The target is the head decoration protein from Aurantimonas coralicida.

Target sequence: MAIDSNLYTIPGLKAEKDLSSHQFKAMELSGAFQVDLPDSAADIVVGILQNKPAAAGRAAEVRQFGITKWKAGATITVGARVGTTSAGLAVVKTANNDWFNGIALSAGDNGEIVEVLLTGGGYFGT

Starting minibinder: MSMPEEVVYAIKLAAKKGGKEDAKKVYKQFMEIMEKGKGTAAFPPEVQKQIREAMKEALEELEEEES

A model of the two together, with the target as the first chain:
């Protein structure tokens, strides 16, 4: 395995189930080195699914940092902080304490693929 | 690719897709995140400085291309 010191791709992640229809959606850890869609918008996202694992146990390529495609679940505007819905879709996060994962680099409507710079999870808090 | 390089590429991509004003929106939001953000992706101060410098250089390059 080639290790790239500038990328945070977790090696050995596997799909919990058939995720082939969920490319470019947000993933959460559902077990030791296992990923699935988030259960709620408040879940901590580990990254965005890059491939199409077609069964449980298949390799899941999940990008944690850098630029990624992300399927939008609402209207996205450029420069907005974005995080996940409970379906793993990108949505604008505007409030303090809302968990976000990155910055939108392109605009799009619900269902469109937008490009996002993943900055790491965070929030503007008190 | 390092995070400063990723951020420069992100700014240039935003400019390519939506123009220099969109690139400035991305820049401002990243600056706010580094200044006010809390979370698991805290960059070391040295990396934050590199990101700020790289972003300013990228914006300057975009202004020079316009003129």
């Amino acid at each position: 395995m080639a290790i790239d010191s500038n990328l945070y791709t977790i090696p050995g992640l596997k799909a919990e189930k058939d995720l082939s229809s969920h490319q470019f959606k947000a993933m959460e850890l559902s077990g030791a080195f296992q990923v699935d869609l988030p259960d709620s918008a408040a879940d901590i996202v580990v990254g965005i699914l890059q491939n199409k694992p077609a069964a449980a146990g298949r390799a899941a390529e999940v990008r944690q940092f850098g630029i990624t495609k992300w399927k939008a679940g609402a209207t996205i505007t450029v420069g907005a902080r974005v995080g996940t819905t409970s379906a793993g879709l990108a949505v604008v996060k505007t409030a303090n304490n809302d968990w976000f994962n990155g910055i939108a680099l392109s605009a799009g409507d619900n269902g469109e693929i937008v490009e996002v710079l993943l900055t790491g999870g965070g929030y503007f808090g008190t | 690719m390092s995070m400063p390089e990723e951020v420069v590429y992100a700014i240039k991509l935003a400019a390519k897709k939506g123009g220099k004003e969109d690139a400035k929106k991305v820049y401002k939001q990243f600056m706010e995140i580094m200044e006010k953000g809390k979370g698991t992706a805290a960059f070391p101060p040295e990396v934050q400085k590199q990101i700020r410098e790289a972003m300013k250089e990228a914006l300057e390059e975009l202004e020079e291309e316009e003129s």

The structures and binding effects described here, however plausible, are computed rather than measured.

The first mutant changes binder Lys38 to Arg. This loop lysine rests against target Tyr123, and their backbones share a hydrogen bond. The mutation leaves predicted binding about unchanged, so it is set aside. Arginine keeps both interactions and adds target Gly125. A backbone bond probably cares little which long, positive side chain is attached.

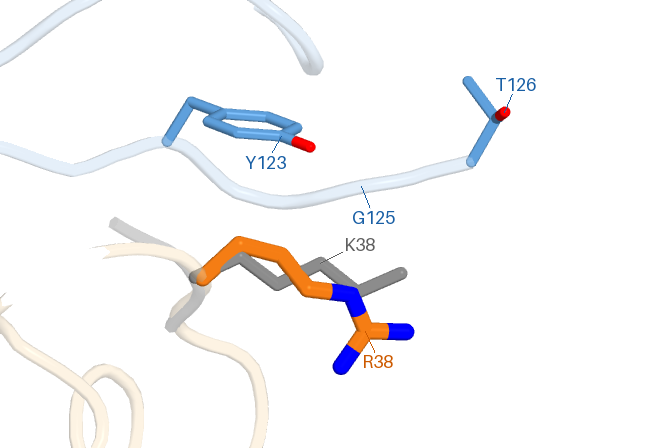
Lys38 to Arg beside target Tyr123 and Gly125, with the old side chain gray, the new one orange and target residues blue. Throughout, dashed lines are the polar contacts of just the one model drawn; the text counts only contacts that most of the models share.

The next mutant pairs Ala10 to Phe with Ile33 to Arg. In the binder's first helix, Ala10 touches target Ile67, Leu105 and Leu117; in the second, Ile33 touches target Arg81, Phe100, Ile103 and Phe124. Modelling suggests far poorer binding, and the mutant cannot be placed reliably on the target. Phenylalanine may overfill a tight site, or arginine may bring charge into a mostly hydrophobic one.

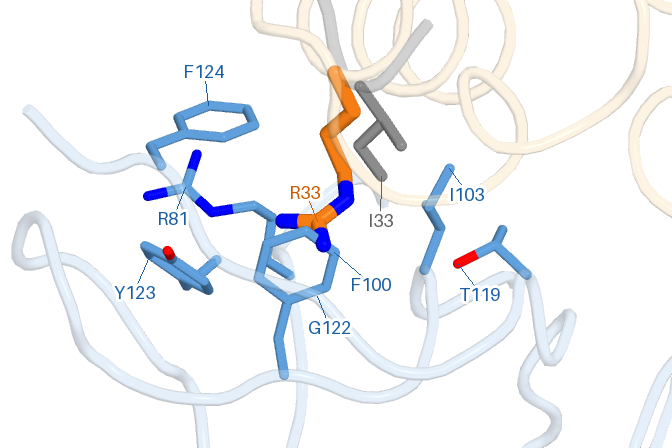
Ile33 to Arg, overlaid on the earlier pose, near target Arg81, Phe100, Ile103 and Phe124.

Consider Val26 to Ile with Glu32 to Trp, both in the second helix. Val26 lies against target Ile103 and Leu105, and Glu32 against target Phe124. The pair is predicted to hurt binding. The new residues keep those partners, but binder Gln29 stops packing against target Gly79, and binder Lys36 leaves Phe124. Added bulk at either site may displace its neighbors.

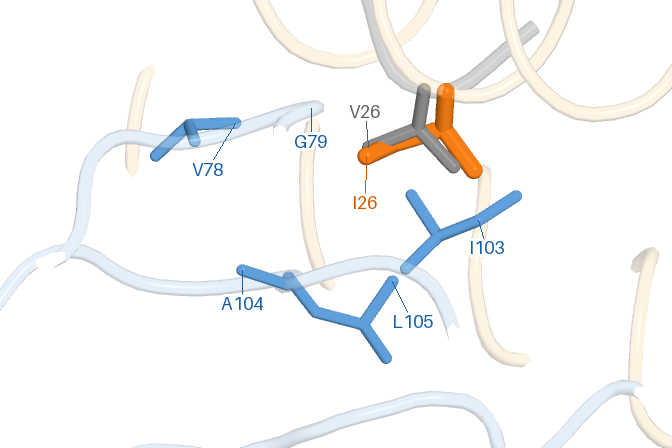
Val26 to Ile beside target Ile103 and Leu105.

Met1 to Phe, Glu6 to Pro and Lys38 to Arg come together. Met1 grazes target Leu7, Glu6 touches target Gly66, and Lys38 holds target Tyr123. Under these mutations, computed affinity drops sharply. Phe1 grazes target Ile3, Pro6 shifts to target Phe65, and Arg38 keeps Tyr123. Proline, which lacks a backbone hydrogen-bond donor, may disturb the first helix, though it is not tested alone.

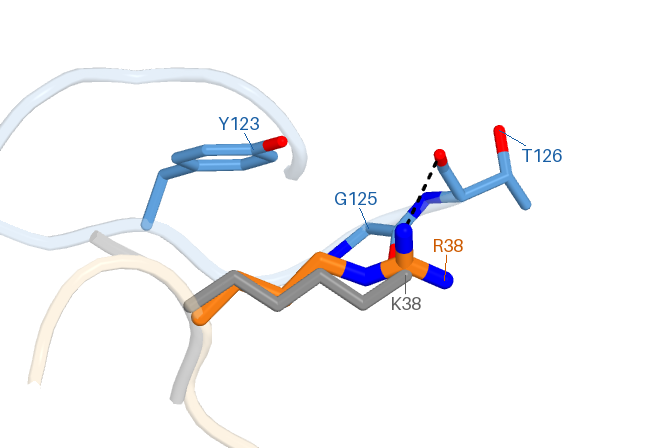
Lys38 to Arg near target Tyr123, Gly125 and Thr126.

Here Val26 to Phe is examined alone, at the binder's contact with target Ile103 and Leu105. Predicted binding is greatly diminished. The ring additionally reaches target Ala104 and Leu117, but binder Ala10 loses Leu105 and Leu117, and Gln29 loses its hydrogen bond to the backbone of target Gly79. The larger residue seems to gain contacts by pushing others out of place.

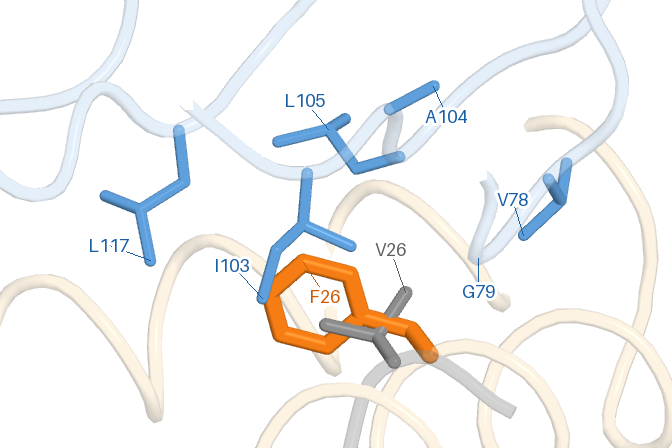
Val26 to Phe among target Ile103, Ala104, Leu105 and Leu117.

Another mutant combines Tyr9 to Arg, Gly37 to Ala and Lys38 to Arg. First-helix Tyr9 touches target Ile67, loop Gly37 skims target Tyr123 and Phe124, and Lys38 holds Tyr123. The set is predicted to enhance affinity and becomes the working design. Arg9 and Arg38 keep their partners, while Ala37 settles against Phe124. Binder Glu6 gains Ile67 and Met3 bonds to target Tyr8, although Gln29 loses a hydrogen bond to target Arg81. Alanine may steady the loop while adding a methyl contact. Since Arg38 alone made little difference, the other mutations probably matter, but their shares are unknown.

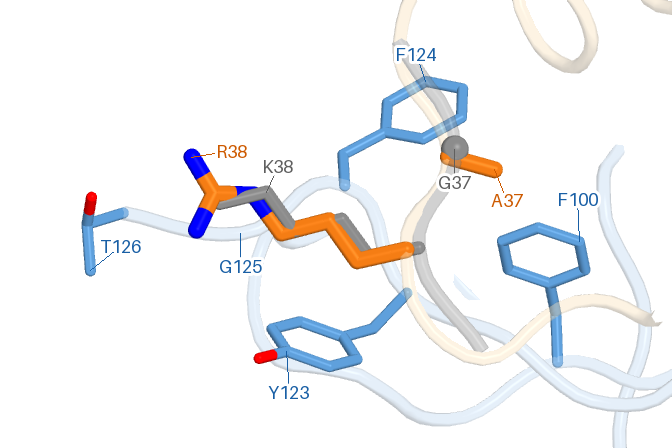
Gly37 to Ala and Lys38 to Arg beside target Tyr123 and Phe124.

Met3, at the start of the binder's first helix, touches target Phe65 and Tyr8 and makes a backbone hydrogen bond to the latter. Changing Met3 to Pro leaves modelled binding much the same, and the working design stays. Proline keeps Phe65 but loses Tyr8, while binder Glu6, Leu13 and Val26 gain contacts that may compensate. Helices generally tolerate proline best at their beginning.

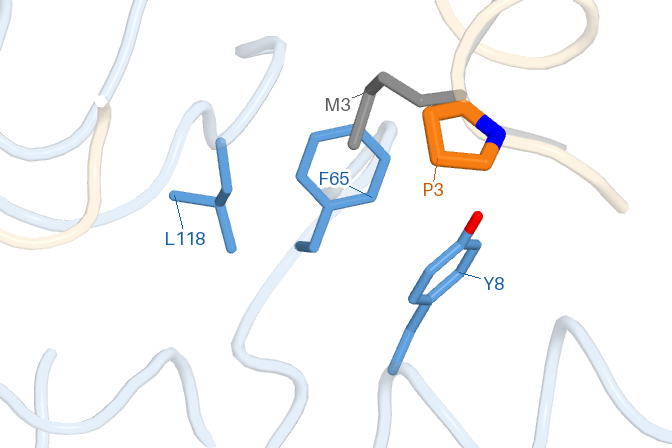
Met3 to Pro near target Tyr8 and Phe65.

Binder loop residue Thr40 touches target Gly120 and bonds backbone to backbone with Gly121. Modelling Thr40 to Ala suggests essentially unchanged binding, so it is not kept. Both interactions survive, implying that threonine's hydroxyl contributes little.

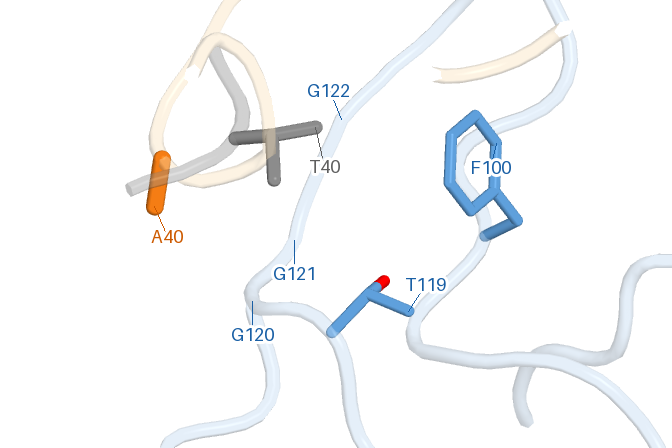
Thr40 to Ala beside target Gly120 and Gly121.

Now take Lys36 to Glu, where the second-helix lysine lies against target Phe124. It is expected to hurt binding. Glutamate forms a salt bridge with target Arg81 but gives up Phe124. Binder Arg38 also loses its backbone bond to target Tyr123, and Met3 loses target Phe65. The new charge pair apparently cannot repay these losses.

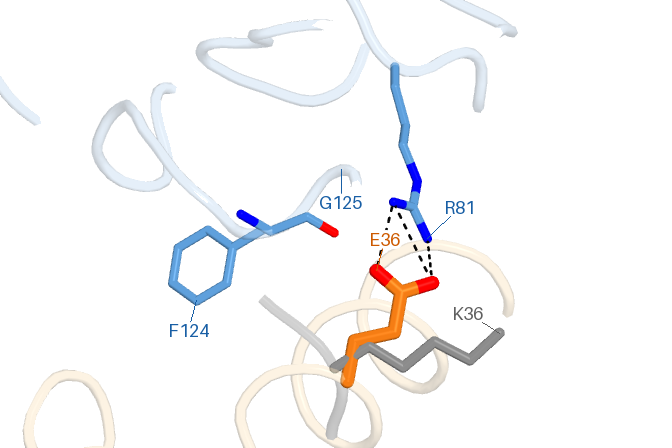
Lys36 to Glu near target Arg81 and Phe124.

Binder Ile33 sits against target Phe100, Ile103 and Phe124. Under Ile33 to Met, predicted affinity holds roughly steady, and the mutation is left out. Methionine keeps all three partners and reaches target Thr119, suggesting that another hydrophobic side chain of similar size serves equally well.

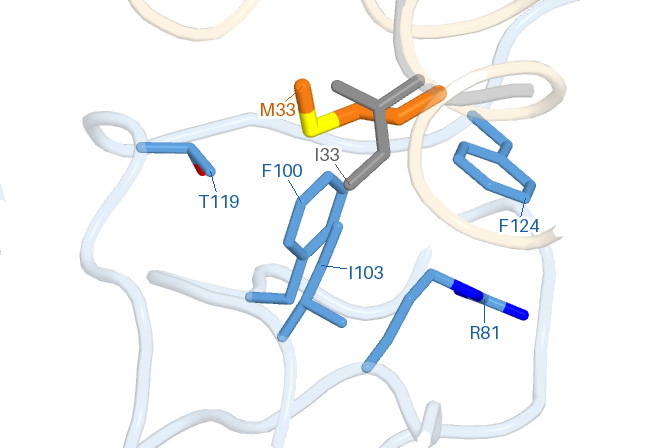
Ile33 to Met among target Phe100, Ile103, Thr119 and Phe124.

Here Leu13 to Ile and Phe30 to Met are examined together. First-helix Leu13 touches target Glu115, and second-helix Phe30 touches target Ile103, Leu117 and Thr119. Computed binding is enhanced, and this mutant becomes the working design. Ile13 now meets target Ile67 and Leu105, more natural partners for a hydrocarbon side chain, while Met30 retains only Ile103. Better hydrophobic matching or a less bulky fit between the helices and the target could explain the gain, but neither mutation is isolated.

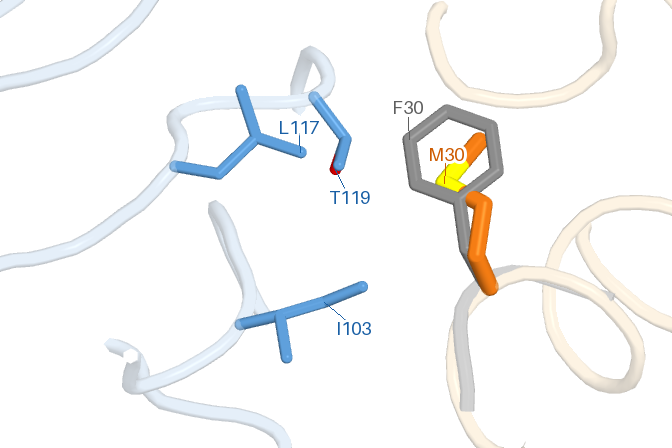
Phe30 to Met near target Ile103, Leu117 and Thr119.

Ala14 to Leu alters a first-helix residue that only brushes target Leu105. It is predicted to be strongly affinity-reducing. Leucine finds no lasting partner on the target, binder Ile13 loses target Ile67, Thr40 loses target Phe65, and Lys17 loses its salt bridge with target Glu115. There may be too little room for leucine without shifting the helix.

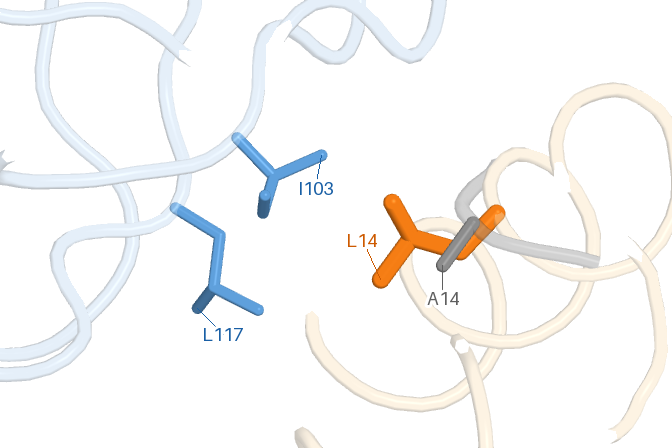
Ala14 to Leu, with the old binder overlaid on the new pose, near target Ile103 and Leu117.

At the binder's N-terminus, Met1 makes a backbone hydrogen bond to target Tyr8. Met1 to Ser strengthens predicted binding and joins the working design. Serine lacks that bond and only grazes target Asp4 and Ser5, so the contacts do not explain the improvement.

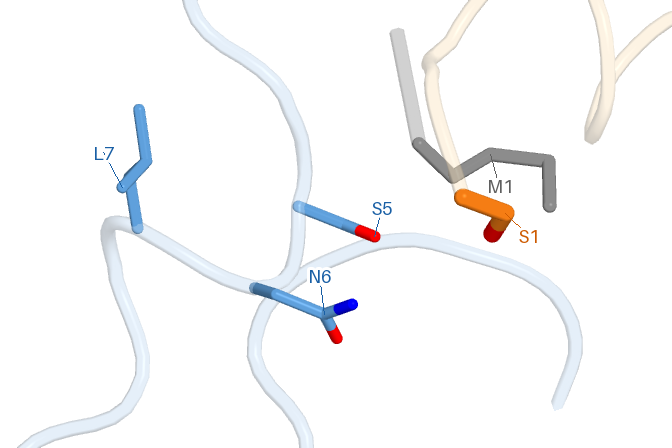
Met1 to Ser near target Ser5, Asn6 and Leu7.

Binder Thr40 now touches target Phe65 as well as Gly120, and still bonds to Gly121. Modelling Thr40 to Asn suggests about the same binding, so threonine stays. Asparagine loses Phe65 but preserves the Gly120 contact and the backbone bond, which probably matter more.

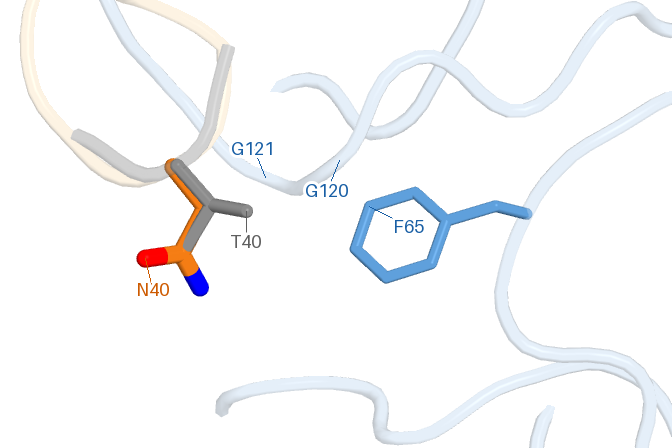
Thr40 to Asn near target Phe65, Gly120 and Gly121.

Consider Val26 to Gln, with the binder's valine now resting on target Leu105. It is predicted to hurt binding badly, and no dependable bound arrangement emerges. Glutamine is longer and polar. Together with the isoleucine and phenylalanine mutants, this suggests a site suited to a small hydrophobic residue.

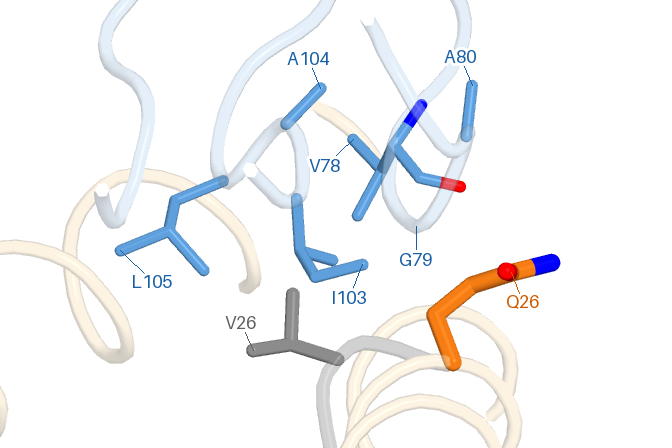
Val26 to Gln near target Val78, Ile103 and Leu105.

Thr40 to Ala returns in the current working design, where threonine touches target Phe65, Gly120 and Gly121. Under this mutation, computed affinity again holds about steady, and it is not adopted. Like asparagine, alanine drops Phe65 and keeps both glycine interactions, again pointing to the backbone as the important part.

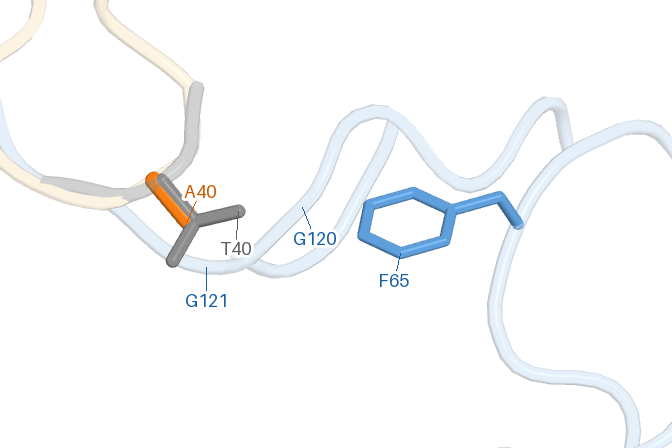
Thr40 to Ala near target Phe65, Gly120 and Gly121.

The best design overall carries Met1 to Ser, Tyr9 to Arg, Leu13 to Ile, Phe30 to Met, Gly37 to Ala and Lys38 to Arg. It is predicted to bind far better than the start, with a confidently modelled interface.

Final sequence: SSMPEEVVRAIKIAAKKGGKEDAKKVYKQMMEIMEKARGTAAFPPEVQKQIREAMKEALEELEEEES

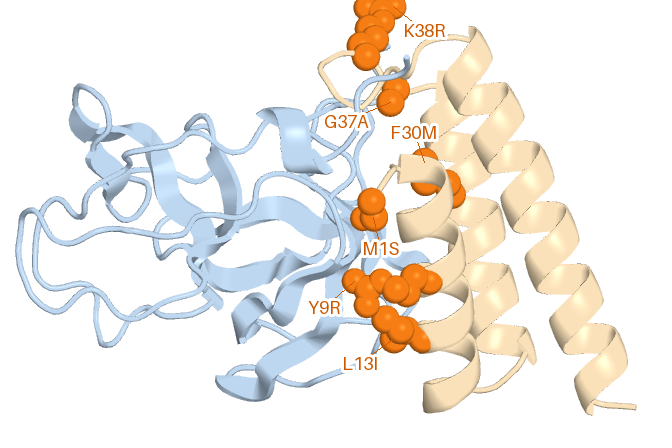
The final complex, with the target pale blue, the binder pale orange and side chains that differ from the start as orange spheres.

For this target, the predictions favor two helices fitted closely over the hydrophobic surface formed by its Ile67, Phe100, Ile103, Leu105, Leu117 and Phe124. On the binder, that means small residues at 10 and 14, valine at 26, and isoleucine or methionine at 33. Ile13 and Met30 are favored as a pair, and Arg9, Ala37 and Arg38 as a group. Serine is preferred to methionine at position 1.

The favored design also keeps binder Lys17 paired with target Glu115, Gln29 bonded to the backbone of target Gly79, and Lys36 against target Phe124. Its loop makes backbone bonds from position 38 to target Tyr123 and from 40 and 41 to target Gly121, with some side-chain freedom at 38 and 40.

The predictions argue against bulk at 14 or 26, glutamine at 26 and glutamate at 36. Phe10, Arg33, Pro6, Phe1 and Trp32 are suspect only as parts of combined mutants. Above all, the modelled interface gains nothing from a new contact that dislodges the fit around it.